A nanobody against flavodoxin, one mutant at a time

Target sequence: MNAIIVHSLSKHKRSLTIAKAFEGDVFEIKPAKTPPKWYPFQLLLYGFLTVSNKEVAYQPLDIDFKKYDHIILISPVWAGRVNAFMRTFLKEHVFHDKNVTIIGSCDGGYKHYFESFKGLIDGCNTIVDKQIYVKGVKQ

Starting nanobody: QVQLVESGGGLVQAGGSLRLSCAASGFTVSDKSMYWYRQAPGKEREWVAAIFRSDGTTEYADSVKGRFTISRDNAKNTVYLQMNSLKPEDTAVYYCYVVVRRGYWGQGTQVTVSA

Predicted structure:
């Protein structure tokens, strides 16, 4: 059984679209605080939170990890790394003995994305796949 | 075993103040981000405030910013919500929330603000 944990704030909702290609239960990480309405400011704010290693409030998720043997993490790449929402979620939700797939969605730069998950996924889990989508196209 | 017990709710007139407490057991409050939520009758539960584990910084919903303050007392293992300049719109059941591998809620404490 797959748990698909997805964050998507892009206007095209690419991470959510990628999530639909997988079988499993979908859990969406949504902001607790209403995002700024002006999109360029929203991008600046969330980029800043990502590069400054800040935590963010997100809406509660009720996930019983015992039900799943495979965790699929899908999110946009911000500033070349894991975004603040996925990062905060993983710091709070610890799971063990799972197969893990990490998927990033970006428009170009993703060089540090997979490295930035270091320390966020406990070592008793197995990273079984890494995927990147650039402008919606799997690489 | 993780438990959260809220207290300090009550009836208050508009413009008044209350301080809510969330006594925690089964974990150390300084090790976790702690959150306040509220639920008004007929509405979905909404986020109010957070105090983050990494650096103790705080964030607030726009509707309460400048009026409410989240804080913690590590010696008492307790999180507080100081609510000032209360409005009738603040009437709700207030819940403390934490993630310790899973999400845990307290039982809630009722706050009623009369006009």
């Amino acid at each position: 059984m797959n748990a698909i944990i997805v964050h998507s704030l892009s206007k095209h909702k690419r991470s959510l679209t990628i999530a639909k290609a997988f079988e499993g239960d979908v859990f969406e990480i949504k902001p607790a605080k209403t995002p700024p309405k002006w999109y360029p400011f929203q991008l600046l704010l969330y980029g800043f939170l990502t590069v400054s290693n800040k935590e963010v409030a997100y809406q509660p998720l009720d996930i019983d990890f015992k039900k799943y043997d495979h965790i699929i993490l899908i999110s946009p790449v911000w500033a070349g790394r894991v975004n603040a929402f996925m990062r905060t979620f993983l710091k709070e939700h610890v799971f063990h003995d799972k197969n893990v797939t990490i998927i990033g969605s970006c428009d170009g730069g993703y060089k540090h994305y997979f490295e930035s998950f270091k320390g966020l996924i406990d070592g008793c889990n197995t990273i079984v796949d890494k995927q990147i989508y650039v402008k919606g196209v799997k690489q | 075993q993780v438990q959260l017990v809220e207290s300090g709710g009550g009836l208050v007139q508009a413009g008044g103040s209350l301080r809510l407490s969330c006594a925690a057991s089964g974990f150390t409050v300084s090790d976790k981000s702690m959150y306040w939520y509220r639920q008004a009758p007929g509405k979905e539960r909404e986020w109010v405030a957070a105090i983050f584990r990494s650096d103790g910084t705080t964030e607030y919903a726009d509707s309460v910013k400048g009026r409410f303050t989240i804080s913690r007392d590590n010696a008492k293992n307790t999180v507080y919500l100081q609510m000032n300049s209360l409005k009738p719109e603040d009437t709700a059941v207030y819940y403390c929330y934490v993630v310790v591998r899973r999400g845990y809620w307290g039982q809630g404490t009722q706050v009623t603000v009369s006009a």

The target is a flavodoxin from the Terrabacteria group. The site is mostly loop, taking in A32, K33, the stretch from K54 to D64, and H93, with T88, K91 and E92 on a helix. Residues are numbered sequentially along each chain, without an antibody numbering scheme. Every structure and outcome here is computed, and none is measured. Each mutant is built on and compared with the parent sequence, meaning the best design so far.

What happens when the binder's R53, in CDR2, is changed to tyrosine (R53Y)? The mutant performs on a par with the parent sequence in silico and is not kept. R53 hydrogen-bonds to the target's E55 through its own backbone, and also to the backbone of the target's K91, whereas tyrosine simply rests against E55. The binder's S54 loses a backbone hydrogen bond to E55, and its E59 loses a salt bridge to the target's K33. These polar contacts appear to be replaceable.

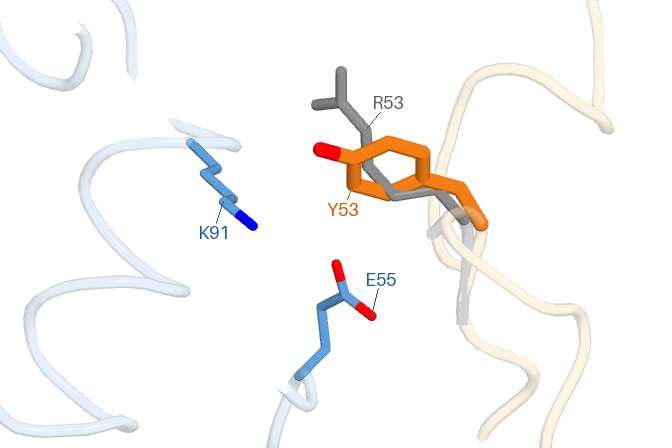
R53Y beside the target's E55 and K91, with the old side chain in gray, the new one in orange and target residues in blue. Only one of the repeated predictions is pictured each time, with dashes for its possible hydrogen bonds; the text goes by what most predictions agree on, which may be fewer bonds.

How does Y97F, at the base of the binder's CDR3, compare? It underperforms in silico. Both rings lie against the target's P60, and aromatic faces generally suit proline. Only the hydroxyl is gone, and the contacts do not explain why that matters.

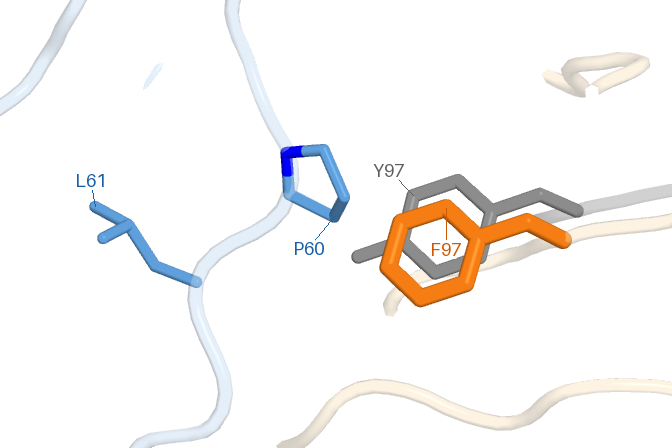
Y97F near the target's P60 and L61.

What do F52L and S54N do together in the binder's CDR2? The pair underperforms the parent sequence in silico. F52 spreads across the target's E55, V56 and A57, while the smaller leucine reaches only V56. N54 touches E55 without serine's hydrogen bonds. The binder's R53 gains a salt bridge to E55 but lets go of the target's K91, and the binder's Y35 and W47 lose, respectively, a hydrogen bond to the target's E92 and contact with A57. A looser fit is a plausible cause, though neither change is isolated.

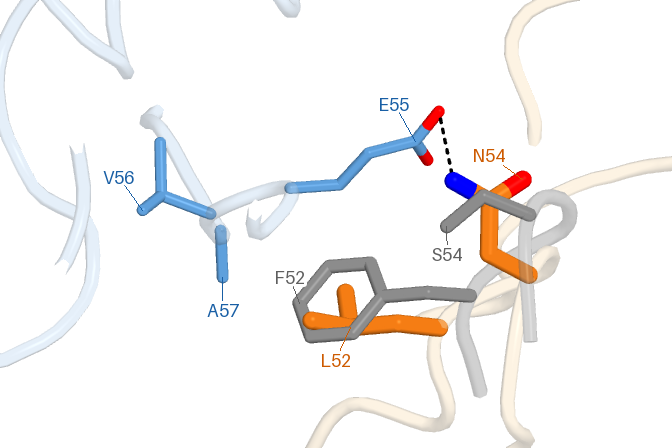
F52L and S54N with the target's E55, V56 and A57.

What follows from Y35D in the binder's CDR1 with V99A in its CDR3? In silico the mutant underperforms by a wide margin, and it cannot be placed reliably on the target. In the parent sequence, Y35 touches the target's A57 and E92 and hydrogen-bonds to E92, while V99 sits against E92 and H93. Both changes remove bulk, and aspartate would bring a negative charge toward a glutamate. Either could be responsible.

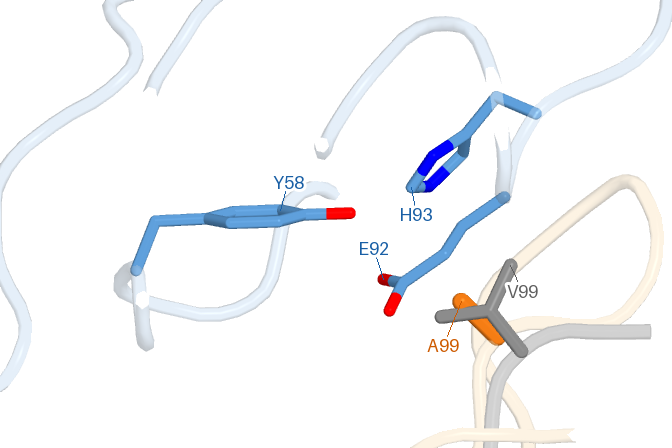
V99A with the target's Y58, E92 and H93.

How does the binder respond to A50M in CDR2? It heavily underperforms in silico. A50 only grazes the target's A57, and with methionine there is no dependable model of the complex. The light contact may mark a tight space with no room for a long side chain.

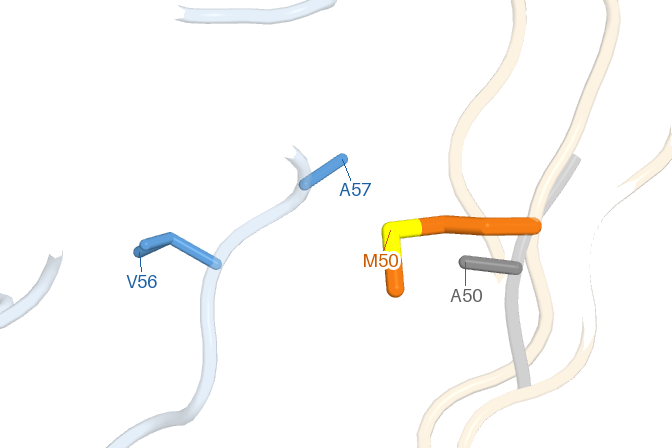
A50M beside the target's V56 and A57.

What is the effect of S33N in the binder's CDR1? This mutant outperforms in silico and becomes the parent sequence. Serine hardly reaches the target's E55 and E92, but the longer asparagine hydrogen-bonds to both. A neutral amide donor suits a position between acids, which probably explains the gain. Nearby, the binder's R53 trades its bond to the target's K91 for a salt bridge with E55, and the binder's S54 stops hydrogen-bonding to E55.

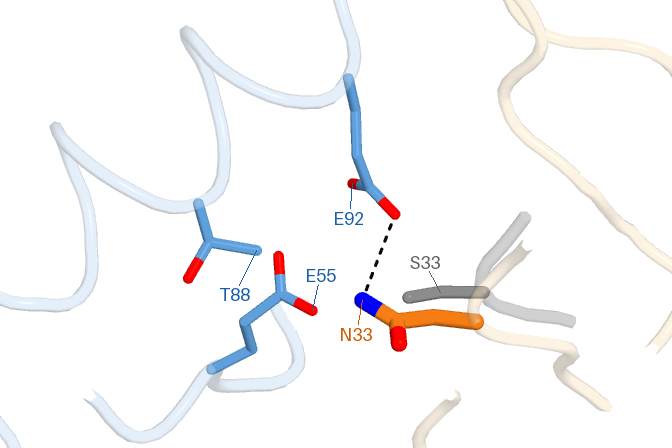
S33N with the target's E55, T88 and E92.

Where do Y97I and R101Y, both in the binder's CDR3, leave the design? It underperforms severely in silico, with no trustworthy binding arrangement. Y97 had covered the target's P60, while R101 had made a backbone-to-backbone hydrogen bond with the target's E92 and touched V94. Given the result with phenylalanine, losing Y97 is a reasonable suspect, but the new tyrosine may also contribute.

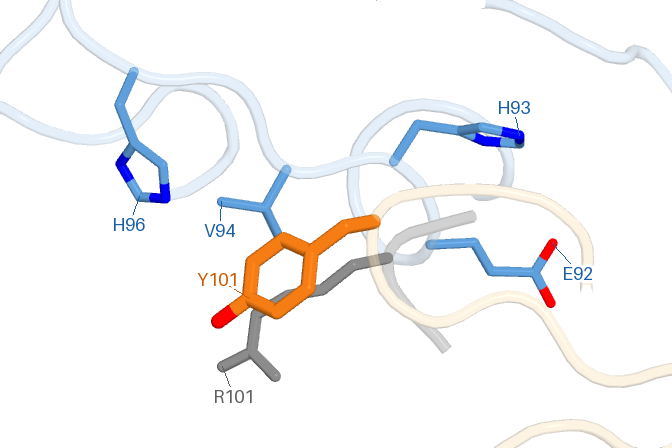
R101Y near the target's E92, H93, V94 and H96.

What about the binder's S54R in CDR2 combined with G103I in CDR3? The combination outperforms in silico, and both changes are carried forward. Position 54 has no persistent target contact before or after. Glycine at 103 has none either, but isoleucine leans against the target's D62. That added surface could account for the gain, although the changes are not tested separately here.

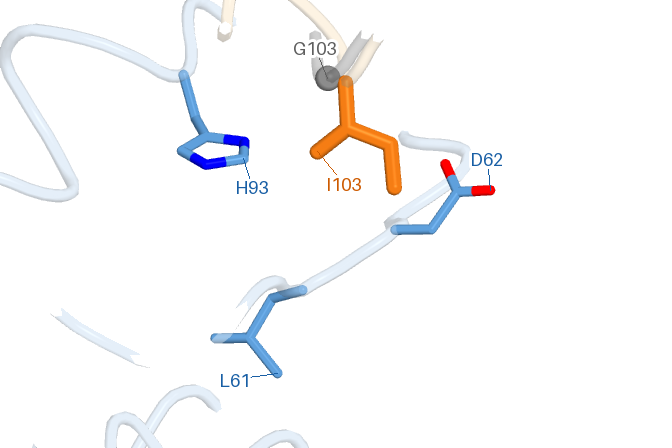
G103I with the target's L61, D62 and H93.

What comes of pairing R53Y with R101N in the binder? The mutant outperforms the parent sequence in silico and replaces it. R53 had formed a salt bridge with the target's E55, and R101 a backbone hydrogen bond with the target's E92, yet neither new residue holds a lasting contact. Instead the binder's R54 takes up a salt bridge to E55, and its N33 and Y35 settle against E92, while its E59 loses the bridge to the target's K33. The benefit may therefore come through the neighbors. R53Y alone was neutral earlier, but in a different sequence, so the credit cannot be assigned.

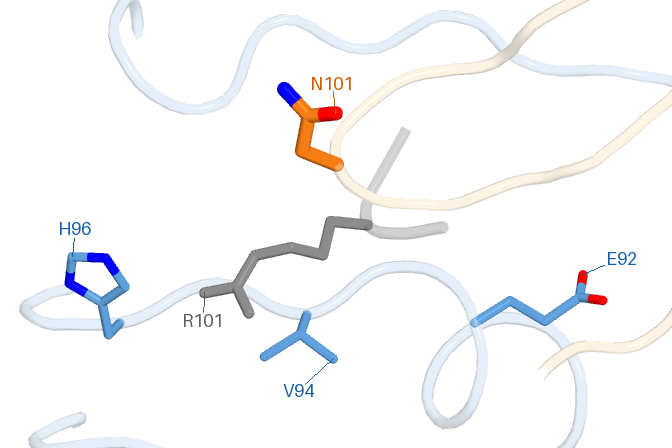
R101N near the target's E92, V94 and H96.

How does the binder fare with Y35G and I103R? It greatly underperforms in silico, and its position on the target becomes uncertain. Glycine removes the ring that meets the target's A57 and E92, along with the hydrogen bond to E92. Arginine puts a charge where I103 now contacts the target's L61 and D62. Both mutants lacking Y35 fare badly, though each carries a second change.

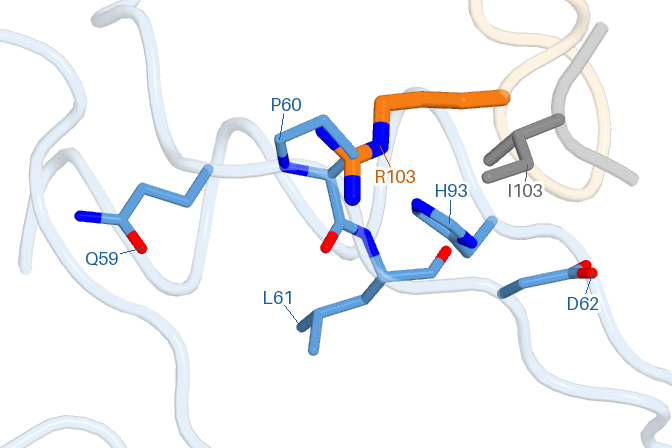
I103R, laid onto the parent sequence's pose, with the target's Q59, P60, L61, D62 and H93.

What do the binder changes N33D and Y97N bring? The result is a steep underperformance in silico, and no credible complex emerges. N33 donates hydrogen bonds to the target's E55 and E92, whereas aspartate would be expected to repel them. Asparagine at 97 also removes the ring from the target's P60. Either change might be enough.

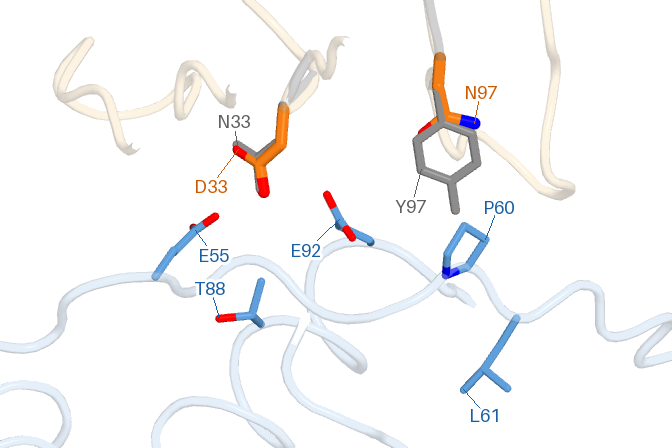
N33D and Y97N, laid onto the parent sequence's pose, with the target's E55, P60, L61, T88 and E92.

What does T57S do in the binder's CDR2? The mutant matches the parent sequence in silico and is not adopted. Threonine just brushes the target's K54, and serine makes no regular contact. The missing methyl group seems to matter little at this edge of the site.

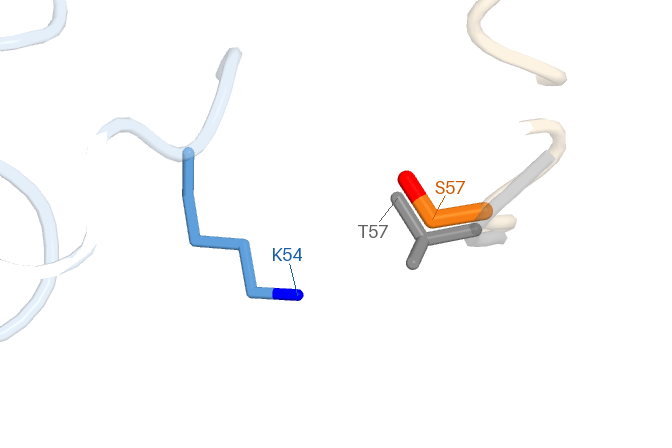
T57S beside the target's K54.

What happens when R54S restores the binder's original serine? Performance in silico is about level, so R54 stays. Arginine forms a salt bridge with the target's E55, but it also lies against the target's K91, a like charge. Serine hydrogen-bonds to E55 without that repulsion, so the two arrangements may roughly balance. This also hints that G103I drove the earlier paired gain.

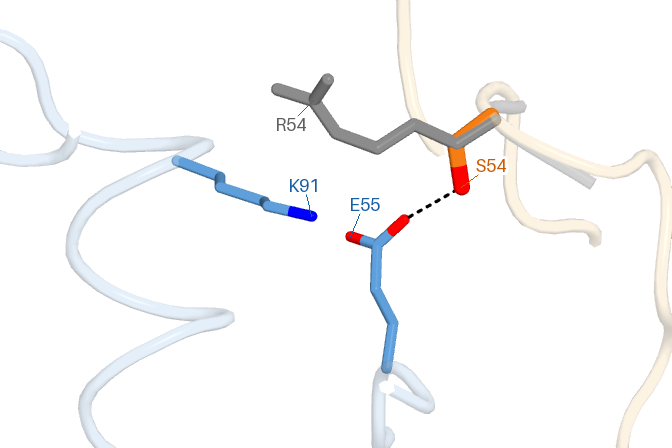
R54S with the target's E55 and K91.

How do F52Y and R102N affect the binder? Together they underperform in silico. Tyrosine keeps phenylalanine's contacts with the target's E55 and V56 and adds a hydrogen bond to the backbone of A57. Asparagine, however, gives up R102's salt bridge to the target's D62 and its contact with D64, and only skims I63. The binder's N101 gains a backbone bond to the target's E92, while its N33 and R54 lose snug contact with E92 and the target's K91, respectively. Removing a positive charge from an acidic patch is a likely cost, but F52Y cannot be cleared.

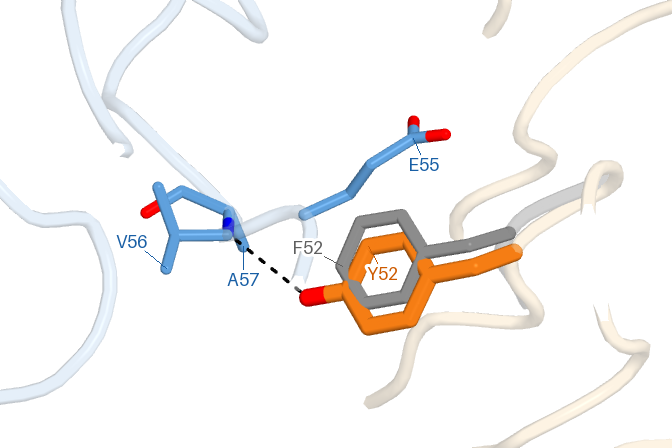
F52Y with the target's E55, V56 and A57.

What is the result of V99H with I103K in the binder's CDR3? In silico it underperforms sharply, and the prediction gives no reliable placement. V99 fits against the target's E92 and H93, and I103 against the target's L61 and D62. A larger polar ring and a charged chain may suit these spots less well than compact hydrophobic groups, though their effects cannot be separated.

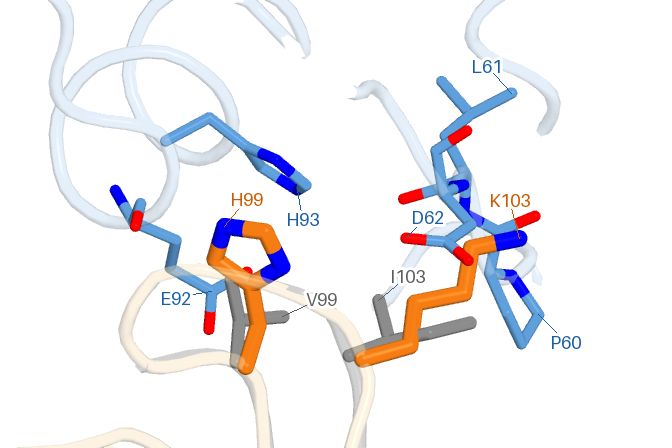
V99H and I103K, laid onto the parent sequence's pose, with the target's P60, L61, D62, E92 and H93.

The best design overall carries S33N, R53Y, S54R, R101N and G103I. It far outperforms the starting nanobody in silico, and its interface is predicted with confidence.

Final sequence: QVQLVESGGGLVQAGGSLRLSCAASGFTVSDKNMYWYRQAPGKEREWVAAIFYRDGTTEYADSVKGRFTISRDNAKNTVYLQMNSLKPEDTAVYYCYVVVNRIYWGQGTQVTVSA

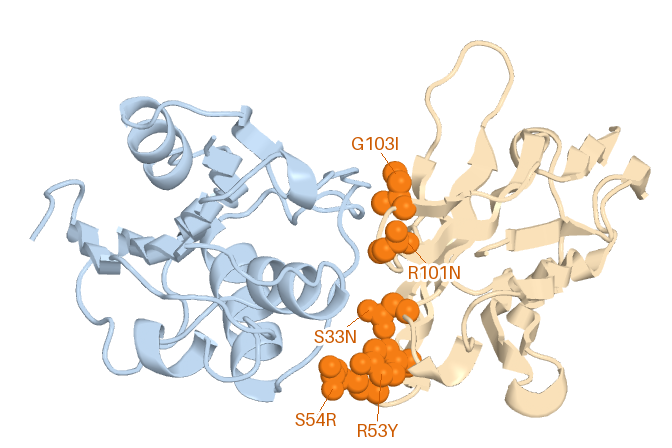
The whole final complex, with the target in pale blue, the binder in pale orange and the side chains that differ from the start as orange spheres.

The predictions favor a binder that lays aromatic side chains along the target's loop and offers hydrogen-bond donors to its acids. The binder's Y37, Y97 and W105 surround the target's P60, and tyrosine is preferred to phenylalanine at 97. The binder's W47 covers the target's A32, K33 and A57, and its F52 covers E55 and V56. The binder's N33 donates to the target's E55 and E92, and its Y35 also to E92. Branched hydrophobic residues appear to suit binder positions 99 and 103, with a positive charge at 102 facing the target's D62. The binder's D55 and D62 pair with the target's K54 and K33, respectively.

Binder positions 53, 54 and 57 tolerate the single changes tried. The predictions argue against a long side chain at 50 and, less directly because the evidence comes from paired changes, against an acid at 33, loss of the rings at 35, 52 or 97, replacement of V99, and a positive charge at 103.